Editing a minibinder against a Listeria DUF600 protein

The target is the DUF600 domain-containing protein from Listeria grayi.

Target sequence: MAKVFEDVFMEIQADMISLGLDYVESQAEKVFIYVSYEESALTFNVFYQIKGKIVTISKVNEVLGNKKNFNKKEVFSILNAGIKELDRIISACKEYDRPIPTEMRLTYDVKANSLKSDYQYEPVYSNTDDKHSSDIFMEWIDAERNKNK

Starting minibinder: MKYIIVSYPGPDDETYEKVIEEVKELAKNNPDLTLEELEEEVEKIMKKYFGEIDFDEDNFFLVRIPLEDDEQ

Folding the sequences together gives this model.
Amino acid sequence: MAKVFEDVFMEIQADMISLGLDYVESQAEKVFIYVSYEESALTFNVFYQIKGKIVTISKVNEVLGNKKNFNKKEVFSILNAGIKELDRIISACKEYDRPIPTEMRLTYDVKANSLKSDYQYEPVYSNTDDKHSSDIFMEWIDAERNKNK
Amino acid sequence: MKYIIVSYPGPDDETYEKVIEEVKELAKNNPDLTLEELEEEVEKIMKKYFGEIDFDEDNFFLVRIPLEDDEQ
């Protein structure tokens, strides 16, 4: 049976989630994947909910209380692998003649085994004077921190 | 189209644009570099403008940027 676009699209998103889960050895309650593709600039990043706290990838050890290795090369390798998965998204969208998202926000609840995906197709930051994808990512982290009030 | 990976340590838009311009020029002048080799040269450019990247910063980023001027 030939794959349909929606199956390919979701398969790649599952692979992105797996990258985030592997880094924390599945010790997160939630994994948040941020993807940006505007003006041919590609970004992939990740943050987590662990023990009720929203933490960036650089801060996971503070919450886990272990000696997690913060090798810069390991983090770059994971983020670069995520950008390669975004290449797969772009290729699939082109192959199936579908619009390419400018932004994807993936929220995976580990216990519920549940993925929520939110997509944008219009400019998110490139239509502003002085924002980059990093600003949007930090805004999302702050928004998630405020949800748990 | 060749893409460049940039570690963006934080916000000085003018400095970021200088880094991007210098990275594009490097790639234009060295078309035979692999992506991995280009990433190593980009890290040198980043150190030039930002110094050593502090891993403790919450804005640790990786961005892949096009090398050609036909799209932004």
């Amino acid at each position: 049976m030939a794959k349909v676009f929606e199956d390919v699209f979701m398969e790649i998103q599952a692979d992105m989630i797996s990258l985030g889960l592997d880094y924390v050895e599945s010790q997160a309650e939630k994994v948040f994947i941020y993807v940006s593709y505007e003006e041919s600039a590609l970004t992939f990043n990740v943050f987590y909910q662990i023990k009720g706290k929203i933490v960036t990838i650089s801060k996971v050890n503070e919450v886990l209380g272990n000696k997690k290795n913060f090798n810069k090369k390991e983090v770059f390798s994971i983020l670069n692998a995520g950008i390669k998965e975004l290449d797969r998204i772009i290729s699939a969208c082109k192959e199936y003649d579908r619009p390419i998202p400018t932004e994807m926000r993936l929220t995976y609840d580990v216990k519920a085994n549940s993925l929520k995906s939110d997509y944008q197709y219009e400019p998110v930051y490139s239509n502003t004077d002085d924002k980059h994808s990093s600003d949007i990512f930090m805004e999302w982290i702050d928004a998630e921190r405020n949800k748990n009030k | 189209m060749k893409y460049i990976i940039v570690s963006y340590p934080g916000p000085d838009d003018e400095t970021y644009e200088k880094v991007i311009e210098e990275v594009k020029e490097l790639a234009k002048n060295n078309p035979d570099l692999t992506l991995e080799e280009l990433e190593e040269e980009v890290e040198k450019i980043m150190k030039k403008y930002f110094g050593e990247i502090d891993f403790d910063e919450d804005n640790f980023f990786l961005v892949r940027i096009p090398l050609e001027d036909d799209e932004q």

Every structure and every effect on binding described here comes from computation, with nothing measured at the bench.

1. The first round makes I5L and D56E, and the result is expected to be a stronger binder than the starting design. On the binder's first strand, Leu5 reaches target Phe76, where Ile5 had no steady partner. In a loop, Glu56 keeps the backbone hydrogen bond to target Lys59 and also leans on Phe70. Either gain in packing could be responsible, and both edits go forward in the incumbent, the best design so far.

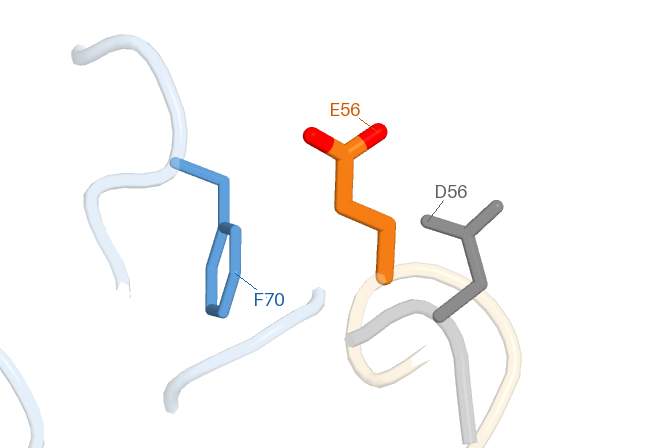
D56E beside target Phe70, with the old side chain gray, the new one orange and target residues blue. In every panel, a dashed line is a polar contact in that particular model; some don't hold up in repeat predictions, and the text doesn't count them.

2. E43R, in the binder's second helix, gives what is expected to be a weaker binder. Glu43 only grazes target Lys72 in the incumbent, and with arginine the complex cannot be modelled confidently. A positive charge near that lysine may be repelled. The incumbent stays.

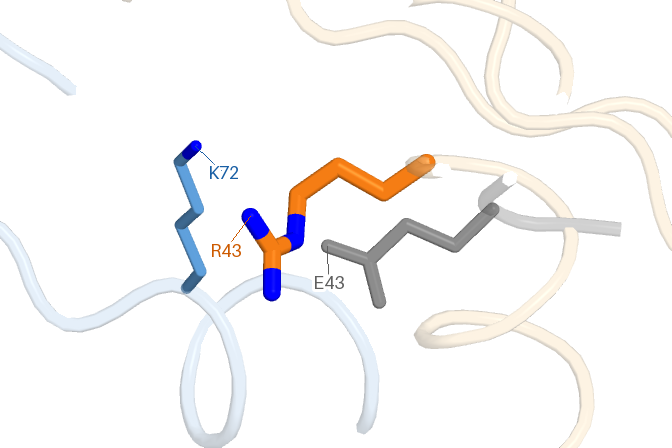
E43R with target Lys72.

3. With G10L, D13E, E56R and F61L together, the design is expected to be a far weaker binder and is dropped. In the incumbent, Phe61 on the second strand rests against target Ser134, Phe137 and Met138, Glu56 meets Lys59 and Phe70, and Asp13 touches Asp130. The variant has no reliable pose. Shrinking Phe61 or placing arginine near a lysine could hurt, but the edits cannot be separated.

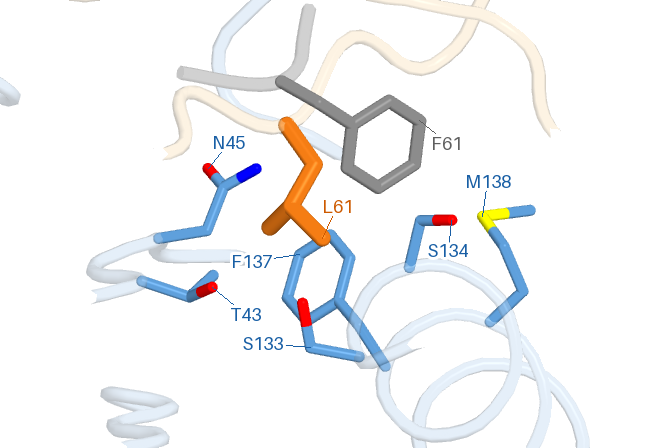
F61L among target residues including Ser134, Phe137 and Met138.

4. E71I, near the binder's C-terminus, is expected to make a weaker binder. Neither glutamate nor isoleucine holds a steady contact with the target here, so the contacts do not explain the result. Glu71 is retained.

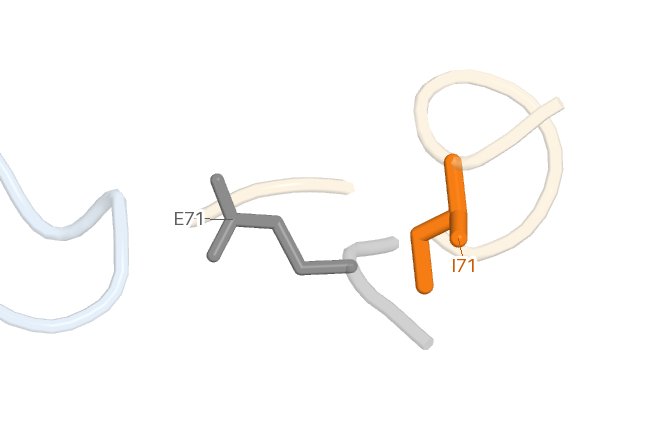
E71I, with the old binder laid onto the new pose and no target residue near enough to draw.

5. The F60S variant is expected to be a much weaker binder. From the loop before the binder's second strand, Phe60 lies against Lys72, Val75, Phe76 and Leu79 of a target helix and makes a backbone hydrogen bond to Asn45. Small, polar serine probably cannot cover this largely hydrophobic surface, and no convincing complex emerges. Phe60 stays.

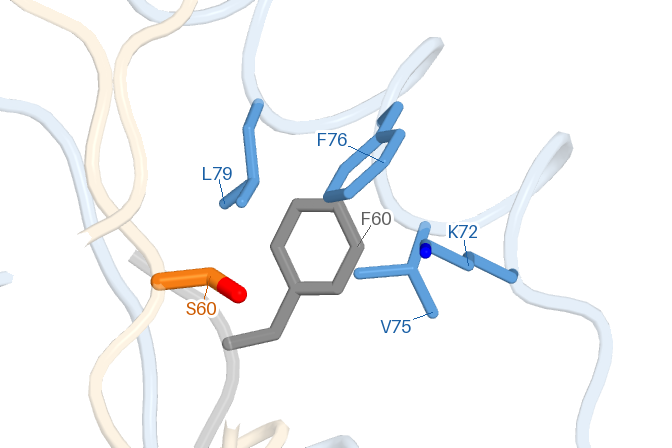
F60S against target Lys72, Val75, Phe76 and Leu79.

6. Pairing E17R with F61Y yields a design expected to be a weaker binder. In the binder's first helix, Arg17 loses the hydrogen bond and packing that Glu17 had with target His132. Tyr61 gains hydrogen bonds to target Thr43, Ser133 and the Ser134 backbone, but leaves Met138. New hydrogen bonds need not repay the cost of stripping water from a hydroxyl, though either edit may be at fault. Neither is kept.

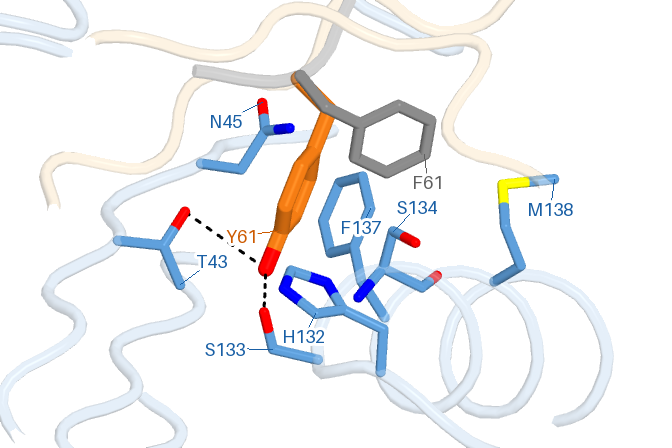
F61Y with target residues including Thr43, Ser133, Ser134, Phe137 and Met138.

7. Next come I4V and G10Y, and this design is expected to be a stronger binder. Binder position 4 has no steady target contact before or after. Gly10 had none either, but Tyr10 extends from its loop onto target Ser134, Asp135 and Met138, hydrogen bonding to Asp135. Its ring and hydroxyl are the likelier source of the gain, even as binder Tyr8 and Pro11 give up contacts on that helix. Both edits enter the incumbent.

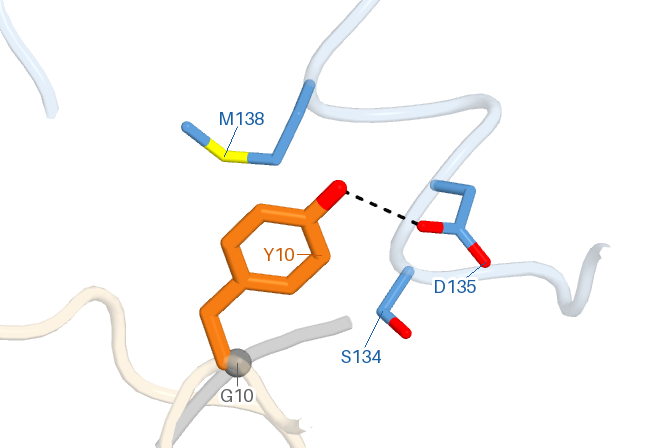
G10Y beside target Ser134, Asp135 and Met138.

8. Y10H with Y16H is expected to produce a weaker binder. Binder His16 still sits against target His132, as the tyrosine did. His10 packs and hydrogen bonds at target Ser134 but no longer reaches Asp135 or Met138, suggesting that the smaller ring covers too little of this helix. The incumbent keeps both tyrosines.

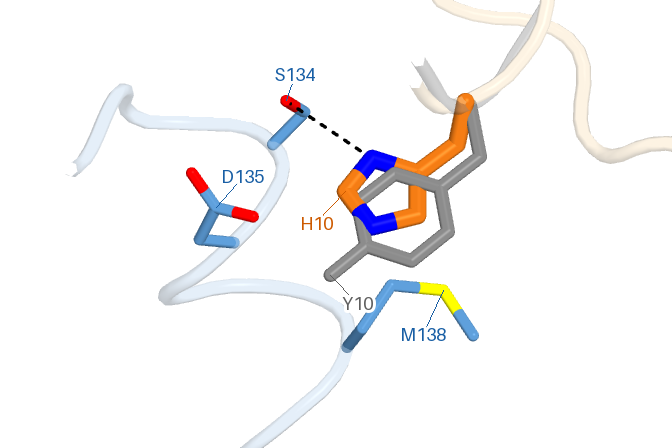
Y10H with target Ser134, Asp135 and Met138.

9. This round combines L5F, E56D, E57V and E71R, and a weaker binder is expected. Binder Phe5 keeps target Asn80 but loses Phe76, while the shorter Asp56 lets go of Lys59 and Phe70. Val57 adds a backbone hydrogen bond to target Ser58, and Arg71 finds no partner. Binder Tyr10 also slips off Ser134 and Asp135. The losses are too scattered to assign to one edit, and the set is discarded.

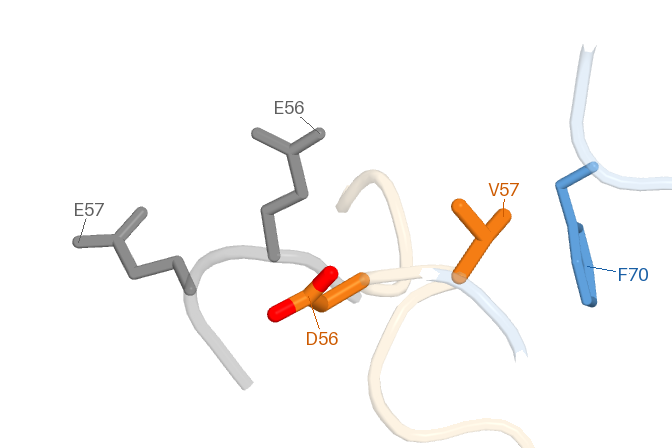
E56D and E57V near target Phe70, with the old binder laid onto the new pose.

10. After N59G, the design is expected to be a stronger binder. Binder Asn59 touched target Met138, whereas glycine merely brushes Ser58. Nearby, however, binder Glu56 gains a backbone hydrogen bond to target Ser58 and a hydrogen bond to Asn61. Glycine allows backbone angles that other residues resist, which may let the loop settle against the target. This becomes the incumbent.

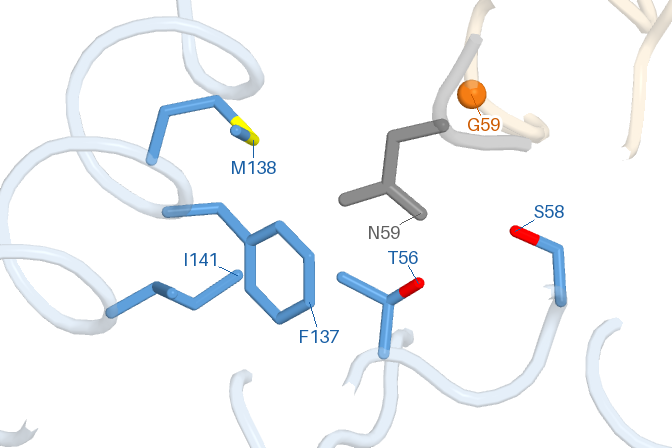
N59G among target residues including Ser58, Phe137 and Met138.

11. L62E is expected to leave a far weaker binder. Leu62, on the binder's second strand, nestles among target Phe76, Leu79, Asn80 and Ile83. The glutamate variant cannot be placed with confidence, plausibly because burying a carboxylate on this mostly nonpolar helix face is costly. Leucine remains.

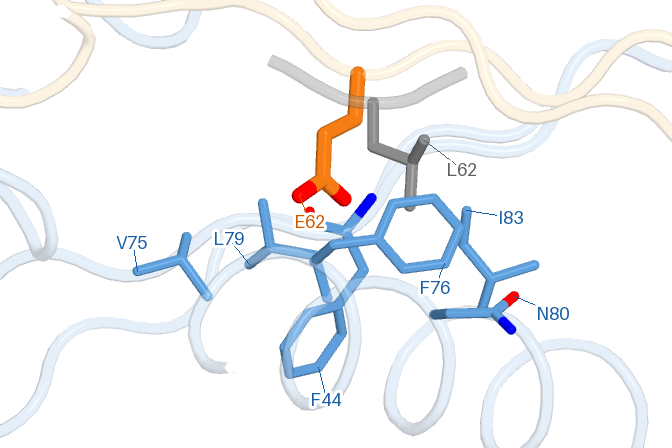
L62E laid onto the earlier design's pose, near target residues including Phe76, Leu79 and Ile83.

12. Carrying Y10Q and R64I, the next variant is expected to be a weaker binder. Binder Gln10 hardly reaches target Asp135 and lacks the tyrosine's packing. On the second strand, Ile64 preserves the main-chain hydrogen bond with target Leu42 and the contact with Ile83, but loses the packing against Leu42 and the salt bridge to Asp87. Both sites could contribute, and the incumbent stands.

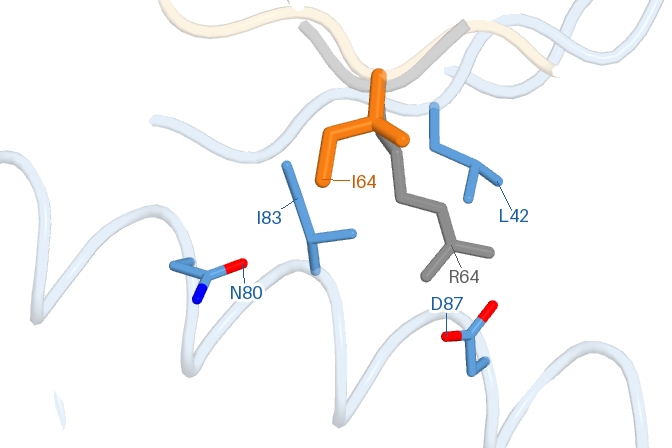
R64I with target Leu42, Asn80, Ile83 and Asp87.

13. For G59T, the expectation is a weaker binder. Threonine restores the contact with target Met138, but binder Glu56 loses its hydrogen bonds to target Ser58 and Asn61, much as if round 10 were undone. With asparagine and threonine both behind glycine, loop conformation seems to matter more here than touching the methionine. Gly59 stays.

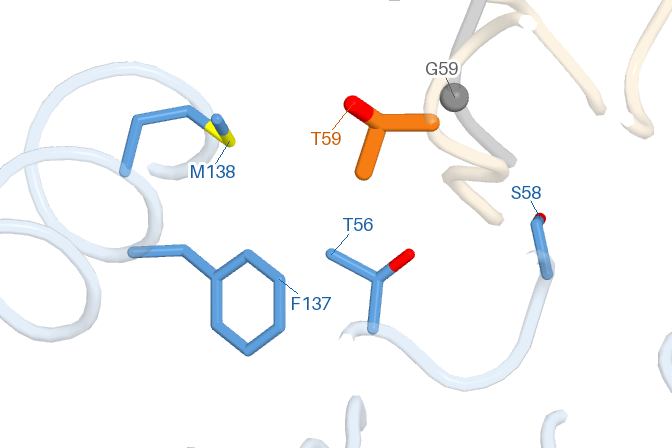
G59T beside target Thr56, Ser58, Phe137 and Met138.

14. S7A, L35N, E57N and V63I arrive together, and the design is expected to be a stronger binder. Binder Ala7 packs against target Phe76, which serine only skimmed, and Ile63 adds Ala41 to its contact with Thr43. Asn57 trades a salt bridge with target Lys59 for a hydrogen bond, removing a negative charge close to target Glu62. Binder Asn35 makes no steady contact. Closer packing and less repulsion may both help, and all four edits are carried forward.

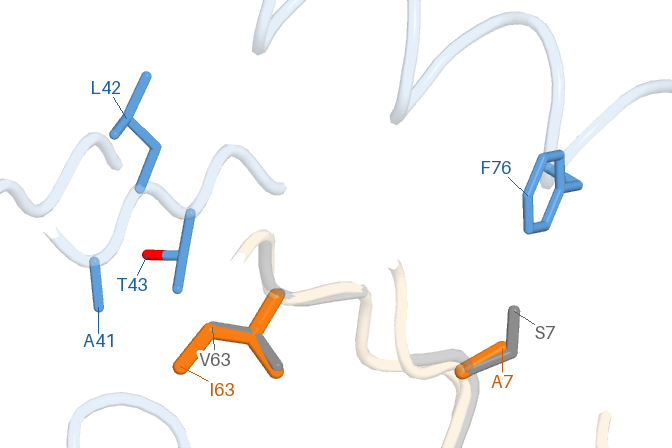
V63I and S7A with target Ala41, Leu42, Thr43 and Phe76.

15. The combination of L5Y, Y16T, I63W and P66K is expected to be a far weaker binder. Yet binder Tyr5 hydrogen bonds to target Asn80, Trp63 to Ser133 and Lys66 to the Ser40 backbone, while Thr16 still touches His132. Elsewhere, binder Ala7, Glu17 and Glu56 lose their holds on Phe76, His132 and Ser58, respectively. Bulkier strand residues might disturb the fit, but the contacts do not readily explain so large a drop. The incumbent is unchanged.

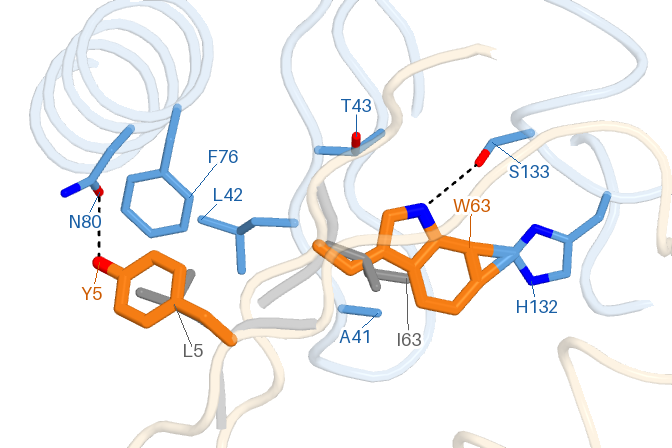
I63W and L5Y among target residues including Thr43, Phe76, Asn80 and Ser133.

16. From L5F, Y10L, L62F and R64F comes a design expected to be a much weaker binder. It has no trustworthy pose. The edits remove the groups that bond to target Asp135 and Asp87, and put rings where the binder's leucines fit around Phe76. Crowding and lost polar interactions are both plausible causes. None of the edits is adopted.

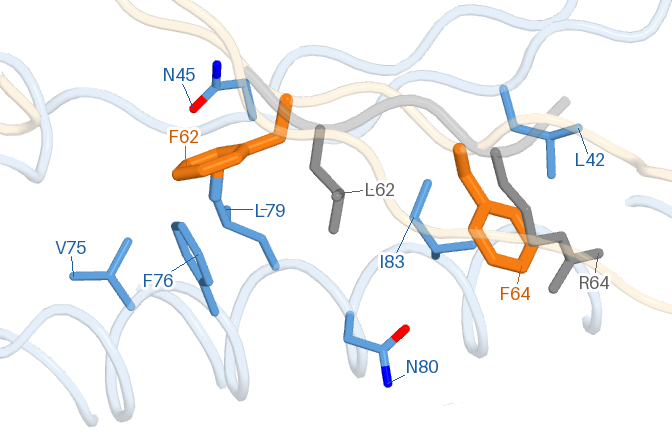
L62F and R64F with target residues including Leu42, Phe76, Leu79 and Ile83.

17. E43D plus F60L is expected to give a weaker binder. Binder position 43 now has no steady target contact in either form. Leu60 keeps the backbone hydrogen bond to target Asn45 and still meets Lys72 and Val75, but misses Phe70, Phe76 and Leu79. Hydrophobicity alone appears insufficient without the ring's breadth. The incumbent holds.

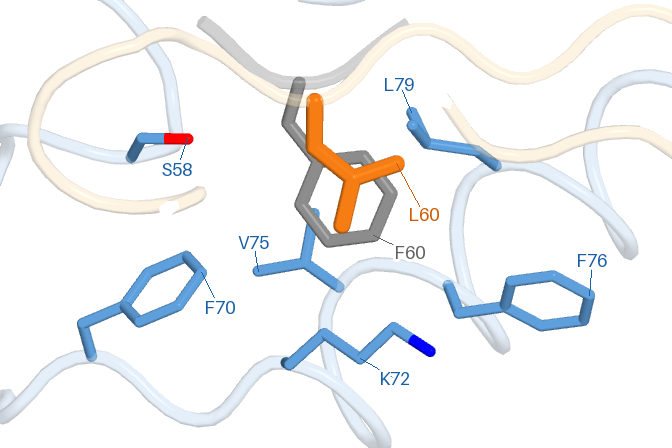
F60L against target residues including Phe70, Lys72, Val75, Phe76 and Leu79.

18. With Y16T, F60I, F61M and L62Q, a far weaker binder is expected. In the incumbent, Phe60 and Leu62 grip the target helix bearing Phe76, Phe61 lies on the one bearing Phe137, and Tyr16 touches His132. The variant yields no dependable complex, probably because so much central packing changes at once. It is set aside.

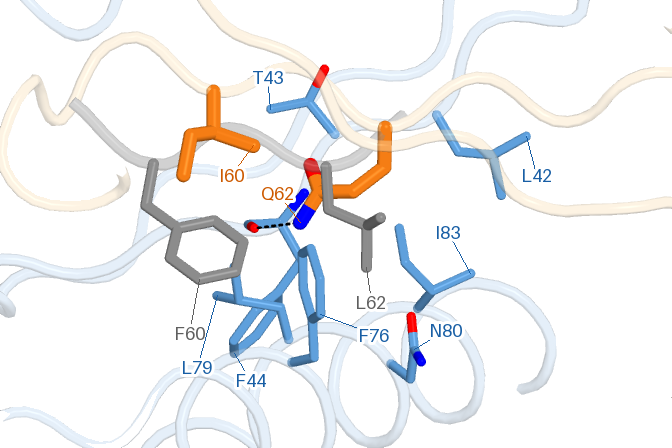
L62Q and F60I with target residues including Phe44, Phe76, Leu79 and Ile83.

The best design overall is the incumbent from round 14, which is expected to be a far stronger binder than the start and has a confidently predicted interface. It carries I4V, I5L, S7A, G10Y, L35N, D56E, E57N, N59G and V63I.

Final sequence: MKYVLVAYPYPDDETYEKVIEEVKELAKNNPDLTNEELEEEVEKIMKKYFGEIDFENDGFFLIRIPLEDDEQ

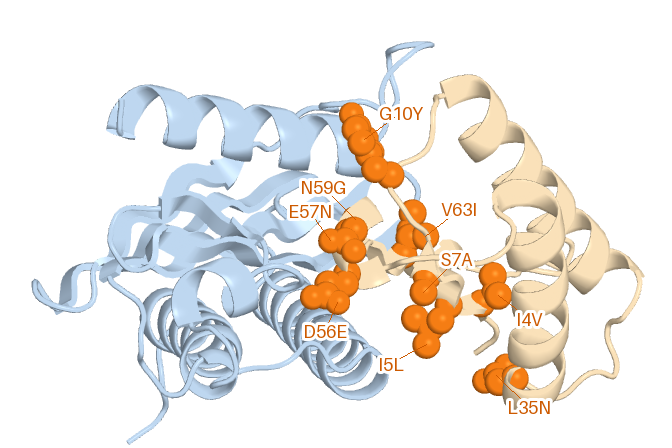
The whole final complex, with the target pale blue, the binder pale orange and side chains that differ from the start as orange spheres.

Against this target, the predictions favor an interface built on binder residues 60 to 64. A broad aromatic Phe60 and an aliphatic Leu62 cover the target helix around Phe76 and Leu79, and these have the clearest support from single edits. Binder Phe61 lies against target Phe137 and Met138, Ile63 fits over Ala41 and Thr43, and Arg64 pairs with the Leu42 backbone while its charge meets Asp87.

Around that core, the favored binder has a flexible glycine at 59, a tyrosine at 10 to reach target Asp135 and Met138, modest nonpolar side chains at 5 and 7 beside Phe76, and Glu56 and Asn57 to hydrogen bond around Ser58 and Lys59. Apart from the glycine, these preferences rest on grouped edits and are less certain, as are those at 61, 63 and 64.

The predictions argue against a small polar residue at binder position 60, a negative charge at 62 and arginine at 43. They also disfavor adding several bulky rings to the strands at once, even where new hydrogen bonds come with them.